# Designing a minibinder against SarZ

How can one small protein fit a surface that is both greasy and highly charged? This site on the HTH-type transcriptional regulator SarZ, from Eubacteriales, sets exposed methionines among acidic and basic side chains. A binder must cover the former while accommodating the latter.

The structures and binding outcomes here are all computed predictions, with no affinity measurements behind them.

Target: MEIVEFKNTTWDILRSISENMDKLFRPVGEHYGLTMMQVRILLEIGNRTRTVGSLGKSISVAGGNISAMCKKLEKEGFVMRSRDSADERIVNVTLSEKGKKTIKMIEKDLQRLYAESLAQVDQEDLRNMIIGLEKFNQMVQKMLSTRS

Starting binder, 87 residues: MELIKKLKEEVKELKELAGESYKDLIEEIEKAVEKVEKKPDEDILMKIVFLANDLPQLAIGRSPEYIAKLQSIINTALKIIEELEAQ

This is the structural model for those sequences.
Amino acid sequence: MEIVEFKNTTWDILRSISENMDKLFRPVGEHYGLTMMQVRILLEIGNRTRTVGSLGKSISVAGGNISAMCKKLEKEGFVMRSRDSADERIVNVTLSEKGKKTIKMIEKDLQRLYAESLAQVDQEDLRNMIIGLEKFNQMVQKMLSTRS
Amino acid sequence: MELIKKLKEEVKELKELAGESYKDLIEEIEKAVEKVEKKPDEDILMKIVFLANDLPQLAIGRSPEYIAKLQSIINTALKIIEELEAQ
């Protein structure tokens, strides 16, 4: 396999996986009135106190973007925001009780979705999929480390 | 309002760059922009922000123009929200 063909094929596969995962999982969040990004933010908070800045870094979005998204989630009752007691420029975010319950229900719906879909898939195929993804990620990580 | 006109044009350009990629989601954004054009609304603009963030933000098989346009759409929508809140 030529290197250019490998690059183009893997990029096409990754794009297709991304689009198919969106089509598969977006309805799960929409059942609770949430976009995929809203669900991701709630999962990234979890049972922790996070700062708005740390959330933006974790999901790779700019400070103004993440701040506006957290403000909207608070207005909708999913999170609670407060200024840090030591530094009022820092905004702390935690899940509300509604946010915690909603994430638990989403996790159960996702588990049900996976159980239904994976019941038809051979266990060796599942293992091979993980091995392939790990090898691809390791290759990308080596490419990053050789740029110095 | 000039920013809403800019937002509409940016979404049109994103659609052209995306082709068939995420077609349903981009069309949902277009419909939301049409609603904001008729009647500016912070909640609809925030929906545009969330939907745009659901689109890929990293250059995994995406052109630099696509990524730049997507970021511009998010920033334009946020700026419109700021202007509405200042009224």
């Amino acid at each position: 396999m030529e290197i250019v063909e490998f690059k183009n094929t893997t990029w096409d596969i990754l794009r297709s996986i991304s689009e198919n995962m969106d089509k598969l999982f977006r309805p799960v969040g929409e059942h609770y009135g949430l976009t995929m990004m809203q669900v991701r933010i709630l999962l990234e908070i979890g049972n922790r106190t996070r700062t708005v800045g740390s959330l933006g870094k974790s999901i790779s979005v700019a400070g103004g973007n993440i701040s506006a998204m957290c403000k909207k989630l608070e207005k909708e009752g999913f999170v609670m925001r407060s200024r840090d007691s030591a530094d009022e420029r820092i905004v702390n975010v935690t899940l509300s009780e509604k946010g915690k319950k909603t994430i638990k229900m989403i996790e159960k719906d996702l588990q049900r979705l996976y159980a239904e879909s994976l019941a038809q898939v051979d266990q060796e195929d599942l293992r091979n999929m993980i091995i392939g993804l790990e090898k691809f990620n390791q290759m990308v990580q080596k490419m990053l480390s050789t740029r110095s | 309002m000039e920013l809403i006109k800019k937002l509409k044009e940016e979404v049109k350009e994103l659609k052209e760059l995306a082709g068939e990629s995420y077609k349903d989601l981009i069309e949902e954004i277009e419909k939301a922009v049409e609603k904001v054009e008729k009647k500016p609304d912070e909640d609809i603009l925030m929906k545009i922000v969330f939907l745009a963030n659901d689109l890929p933000q990293l250059a995994i098989g995406r052109s630099p123009e696509y990524i730049a346009k997507l970021q511009s759409i998010i920033n334009t929508a946020l700026k419109i929200i700021e202007e509405l809140e200042a009224q």

Each variant makes one substitution in the parent, the best design so far.

## E to A at position 28

The binder's E28, in helix 2, lies near the target's like-charged E30. In the model, does alanine tighten or loosen the complex?

Result: Neither. Alanine makes no lasting contact, and the repulsion it removes seems unimportant.

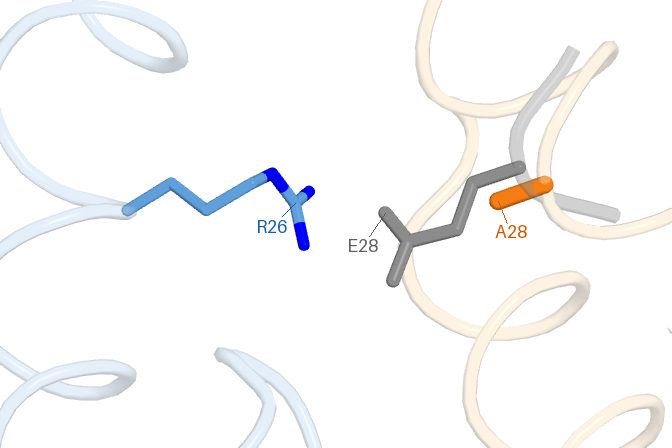
E to A at position 28 near the target's R26, with the old side chain gray, the new orange and target residues blue. Throughout, dashed lines are the polar contacts of just the one model drawn; the text goes by what most predictions agree on, which may be fewer bonds.

## N to L at position 53

In helix 3, the binder's N53 rests against the target's M37 and M69 and hydrogen-bonds to its N65. Which is predicted to bind more tightly, the leucine variant or the parent?

Result: The parent. The variant cannot be placed reliably on SarZ. Leucine suits methionine neighbors but cannot supply the hydrogen bond, which may matter more.

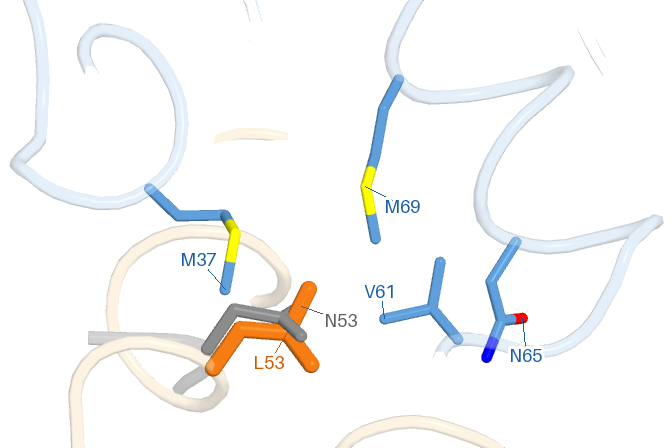
N to L at position 53, with the target's M37, V61, N65 and M69.

## N to V at position 53

Does replacing that same hydrogen-bonding asparagine with the smaller valine make a better predicted binder?

Result: No, a worse one, again with an uncertain binding mode. Two hydrophobic sizes fare poorly, suggesting that the polar amide matters.

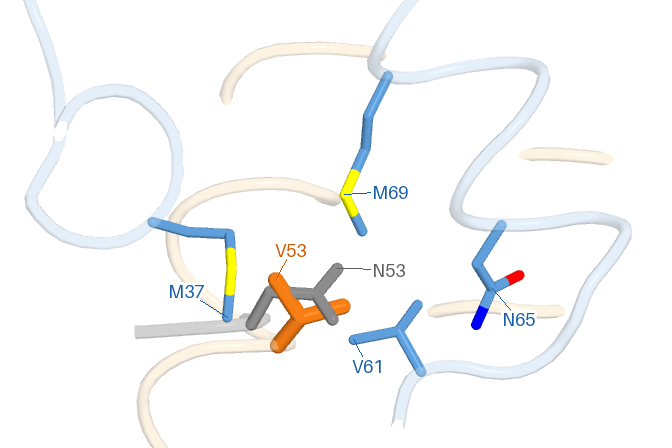
N to V at position 53, with the target's M37, V61, N65 and M69.

## E to N at position 28

How does neutral asparagine look for predicted binding, in place of the binder's glutamate near the target's E30?

Result: Unremarkable; binding is about the same. Asparagine finds no stable partner, and the binder's R62 stops leaning on the target's R15. Position 28 appears peripheral.

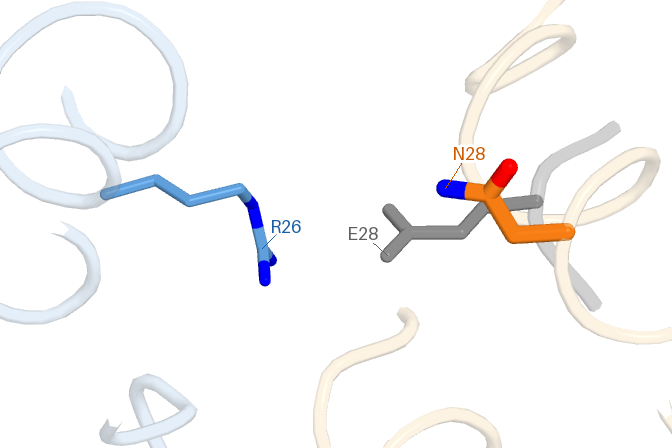
E to N at position 28, near the target's R26.

## I to A at position 60

The binder's loop residue I60 touches the target's L14. Would the model prefer alanine for engaging SarZ?

Result: No; neither binds better. Alanine meets the target's W11 instead, while the binder's R62 loses its packing against R15. This edge apparently tolerates a smaller side chain.

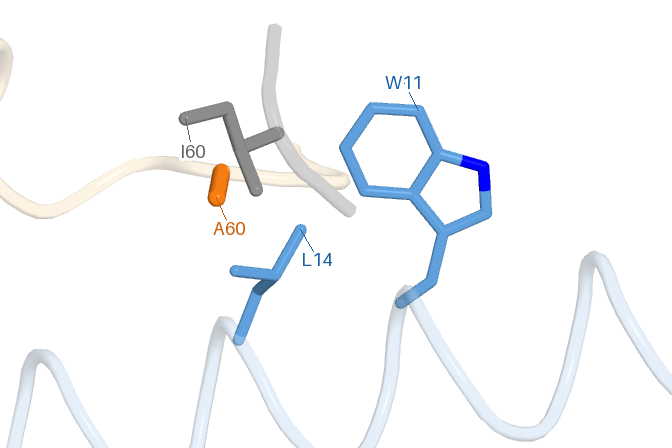
I to A at position 60, with the target's W11 and L14.

## Y to R at position 22

The binder's loop residue Y22 hydrogen-bonds to the target's S18 and lies against its E19 and D22. Which way does arginine shift predicted affinity?

Result: Upward, and this variant becomes the parent. Arginine lies along the target's E19, D22 and K23 and forms a salt bridge with D22. That pairing probably outweighs the lost S18 bonds and the nearby positive R26. Elsewhere, the binder's D54 gains packing on M37, and its R62 loses packing on R15.

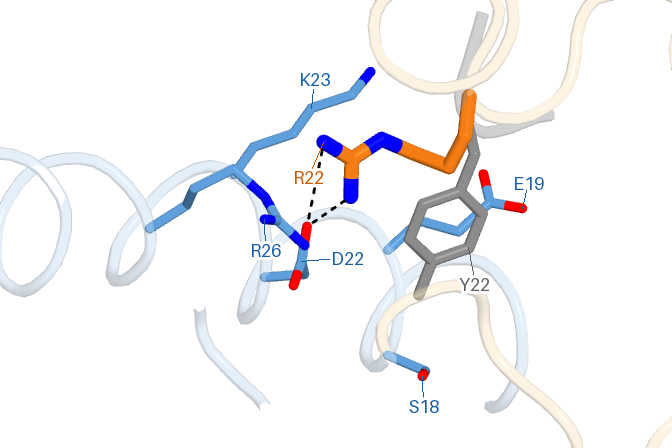
Y to R at position 22, with the target's S18, E19, D22, K23 and R26.

## K to E at position 31

The binder's K31, in helix 2, has no persistent contact with SarZ. Does reversing its charge tighten or loosen the modelled complex?

Result: Neither. Glutamate also stays clear of the target, so its charge probably goes unfelt.

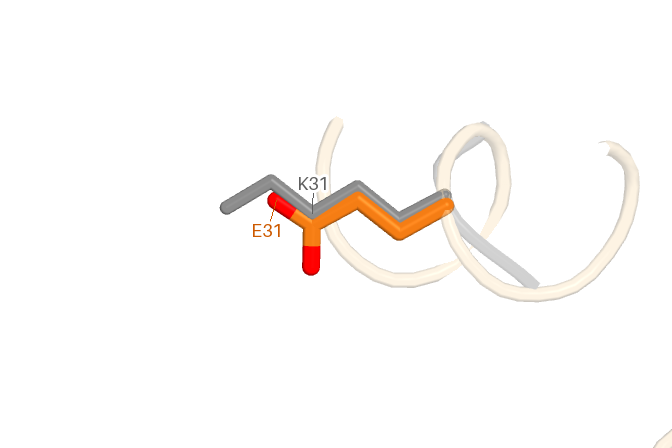
K to E at position 31, with no target residue close enough to draw.

## A to L at position 32

The binder's neighboring A32 also sits off the interface. Which is predicted to bind more tightly, the leucine variant or the parent?

Result: They look equivalent. The added bulk finds no target surface to cover.

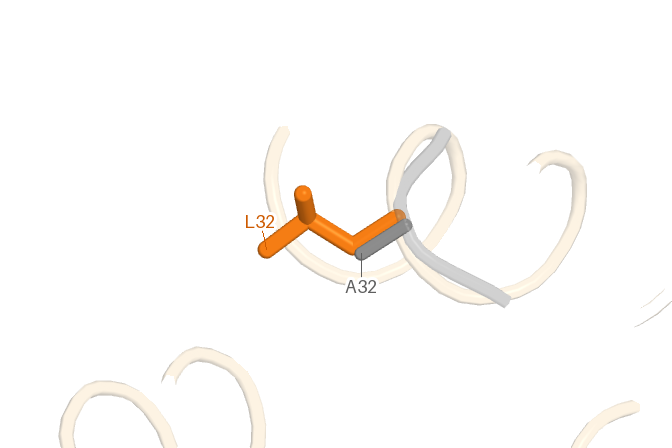
A to L at position 32, with no target residue nearby.

## K to E at position 79

In helix 4, the binder's K79 has no regular partner on SarZ. Does glutamate make a better predicted binder?

Result: No, it is much the same. Glutamate likewise finds nothing to pair with.

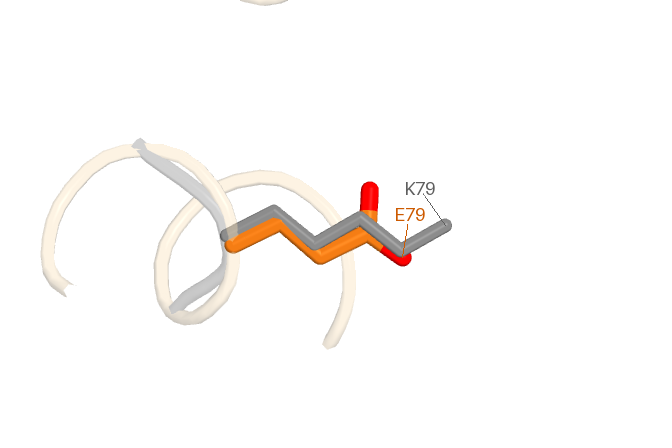
K to E at position 79, with no target residue nearby.

## D to I at position 54

In the parent's helix 3, D54 touches the target's R26, M36 and M37, forming a salt bridge with R26 and hydrogen bonds to the methionines' backbone. How does isoleucine look for predicted binding?

Result: Very poor; binding deteriorates sharply, and no dependable pose emerges. A hydrocarbon side chain can neither pair with arginine nor accept hydrogen bonds, which likely explains the loss.

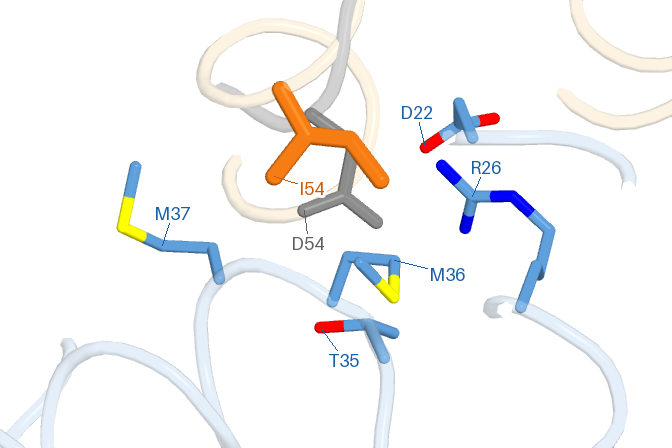
D to I at position 54, the variant overlaid on the parent's pose, with the target's D22, R26, T35, M36 and M37.

## R to D at position 22

The binder's R22 pairs with the target's D22. Would the model prefer aspartate on the binder?

Result: No, the parent binds far better. The aspartate loses hold of SarZ, plausibly repelled by the target's E19 and D22. A new contact between the binder's L58 and the target's S18 does not compensate.

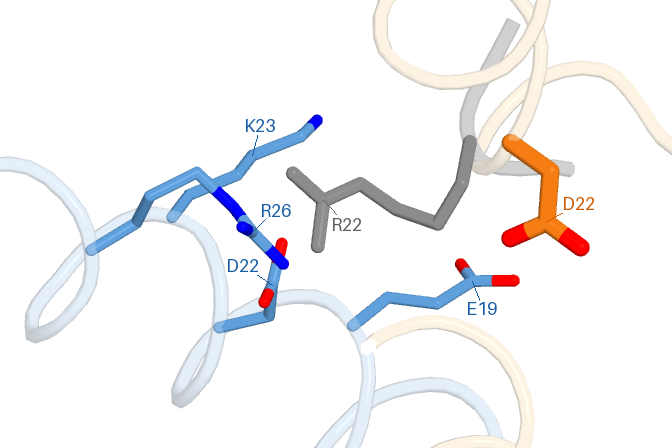
R to D at position 22, with the target's E19, D22, K23 and R26.

## D to Y at position 54

The binder's D54 engages the target's R26 and methionine backbone. Which way does tyrosine shift predicted affinity?

Result: Downward. Tyrosine touches the target's M36, M37 and D22 and hydrogen-bonds to D22, but these contacts seem a poor exchange for the salt bridge and backbone bonds.

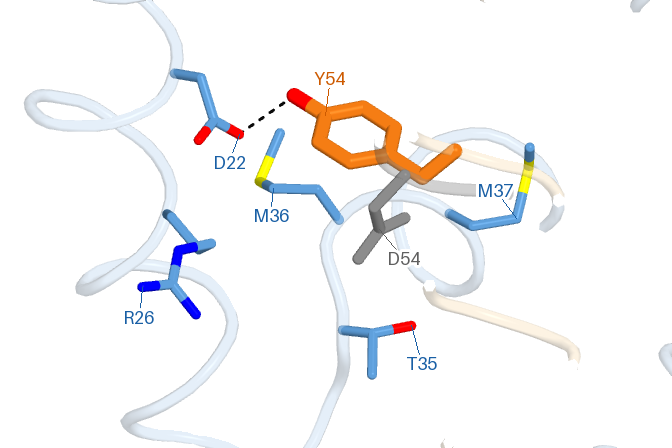
D to Y at position 54, with the target's D22, R26, T35, M36 and M37.

## D to E at position 43

The binder's D43, in helix 3, forms salt bridges with the target's K72 and K75. Does the longer glutamate tighten or loosen the modelled complex?

Result: It loosens it. The bridges survive, but the charge now lies near the target's E76, possibly adding repulsion.

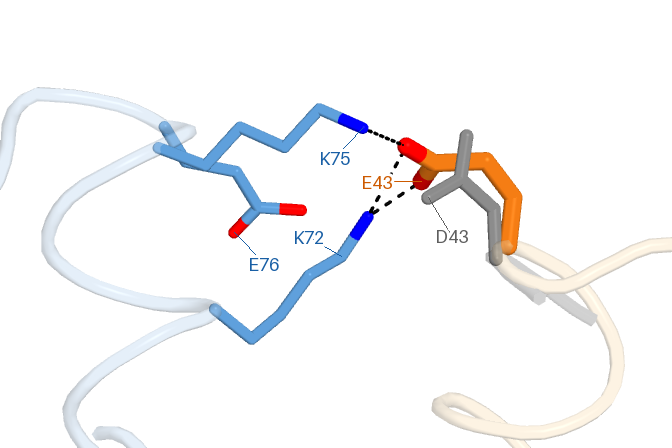
D to E at position 43, with the target's K72, K75 and E76.

## D to T at position 54

Threonine is small and polar, like the binder's aspartate that bonds to the target's R26 and backbone. Which is predicted to bind more tightly, variant or parent?

Result: The parent, by far. Threonine only grazes the target's D22, M36 and M37, although the binder's L58 picks up S18. Every replacement tried here points to a need for the carboxylate.

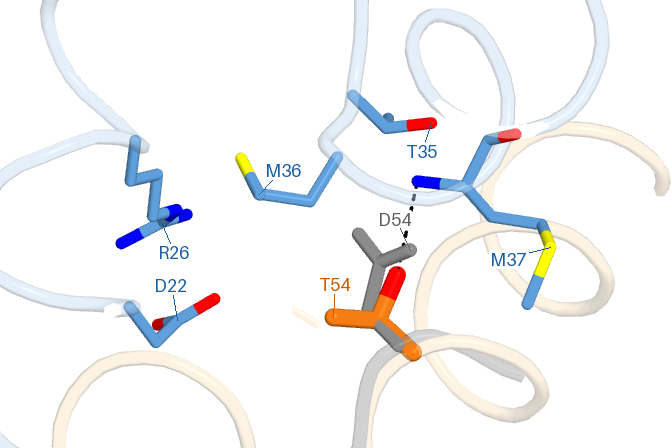
D to T at position 54, with the target's D22, R26, T35, M36 and M37.

## M to D at position 46

The binder's M46, in helix 3, nestles against the target's A68, M69 and K72. Does aspartate make a better predicted binder?

Result: No, a worse one. It forms a salt bridge with K72 but abandons A68 and M69, and the binder's R22 and D54 also shed contacts. Hydrophobic coverage seems worth more here than another ion pair.

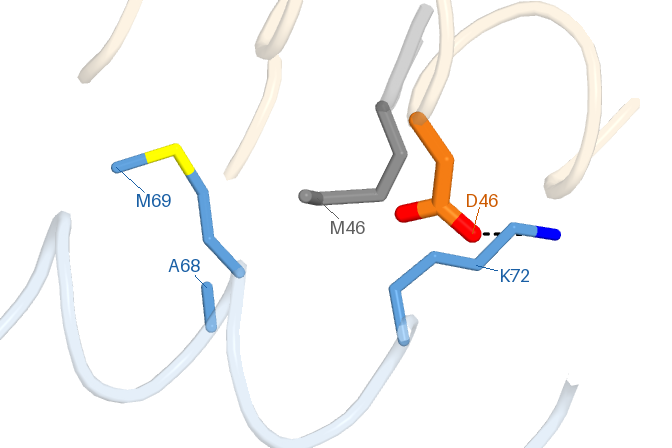
M to D at position 46, with the target's A68, M69 and K72.

## P to L at position 56

The binder's P56 sits in helix 3 without any sustained target contact. How does leucine look for predicted binding?

Result: Very promising; binding improves greatly, and this variant becomes the parent. The contacts do not explain it: leucine stays off the target, and the binder's D54 even loses its hydrogen bond to M36 and packing on M37. Proline disrupts helical hydrogen bonding, so replacing it may steady the helix carrying much of the interface.

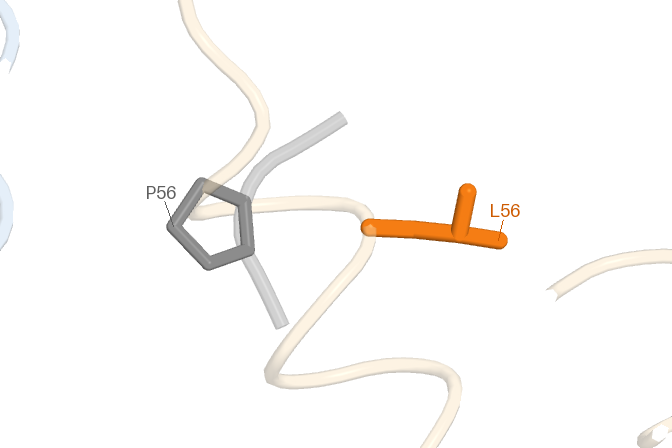
P to L at position 56, the old binder overlaid on the new pose, with no target residue nearby.

## R to A at position 62

The binder's loop residue R62 lies near the target's similarly positive R15. Would the model prefer alanine?

Result: No; neither binds better. Alanine makes no lasting contact, and the binder's I60 slips off the target's L14. Any relief of repulsion appears small or offset.

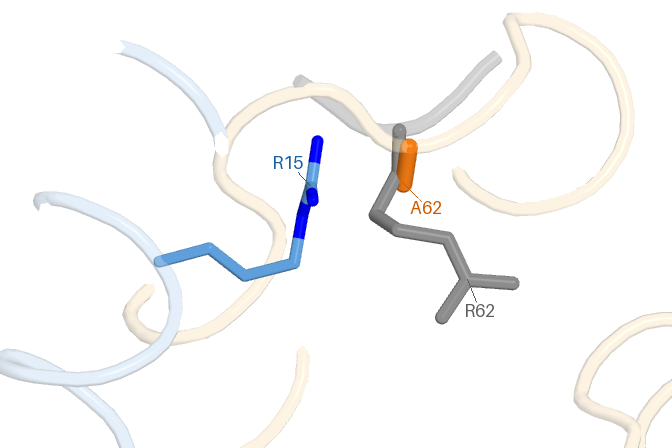
R to A at position 62, with the target's R15.

## F to M at position 50

In helix 3, the binder's F50 lies against the target's T35, M37, Q38, M69 and K72. Which way does methionine shift predicted affinity?

Result: Steeply downward. Methionine keeps the other neighbors but misses M37, and the binder's D54 loses its packing on M36. A broad, rigid ring probably fills this space better than a flexible chain.

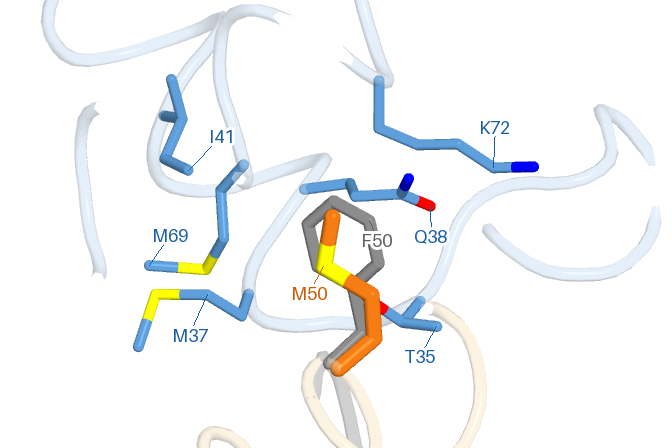
F to M at position 50, with the target's T35, M37, Q38, I41, M69 and K72.

## What SarZ wants from a binder

The best design carries Y to R at position 22 and P to L at position 56. It is predicted to bind far better than the start, with a confidently modelled interface.

Final binder: MELIKKLKEEVKELKELAGESRKDLIEEIEKAVEKVEKKPDEDILMKIVFLANDLLQLAIGRSPEYIAKLQSIINTALKIIEELEAQ

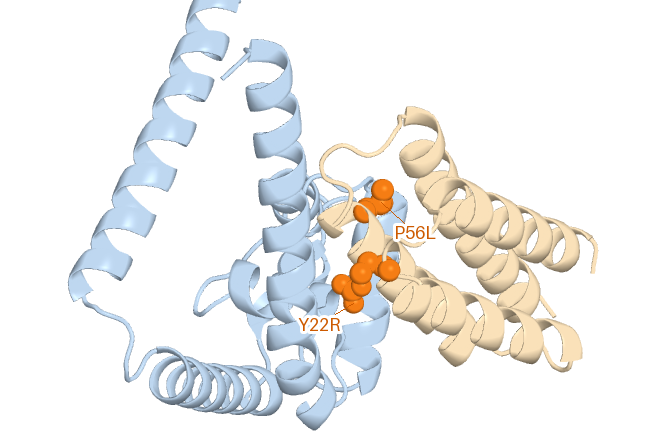
The final complex, with the target pale blue, the binder pale orange and side chains that differ from the start as orange spheres.

The predictions favor an interface built on the binder's helix 3. It needs an aromatic ring at 50 and a hydrophobic side chain at 46, covering the patch around the target's M69. Beside them, the preferred residues are asparagine at 53 for the target's N65, aspartate at 54 for its R26 and M37 backbone, and a short acid at 43 for its K72 and K75. Leucine is strongly favored over proline at 56, as is a positive residue over a negative one at loop position 22, facing the target's E19 and D22.

The predictions argue against replacing the polar groups at binder positions 53 and 54 with hydrophobic ones, placing acids at 22 or 46, lengthening the acid at 43, or giving up the ring at 50. The substitutions tried at 28, 31, 32, 60, 62 and 79 make little predicted difference.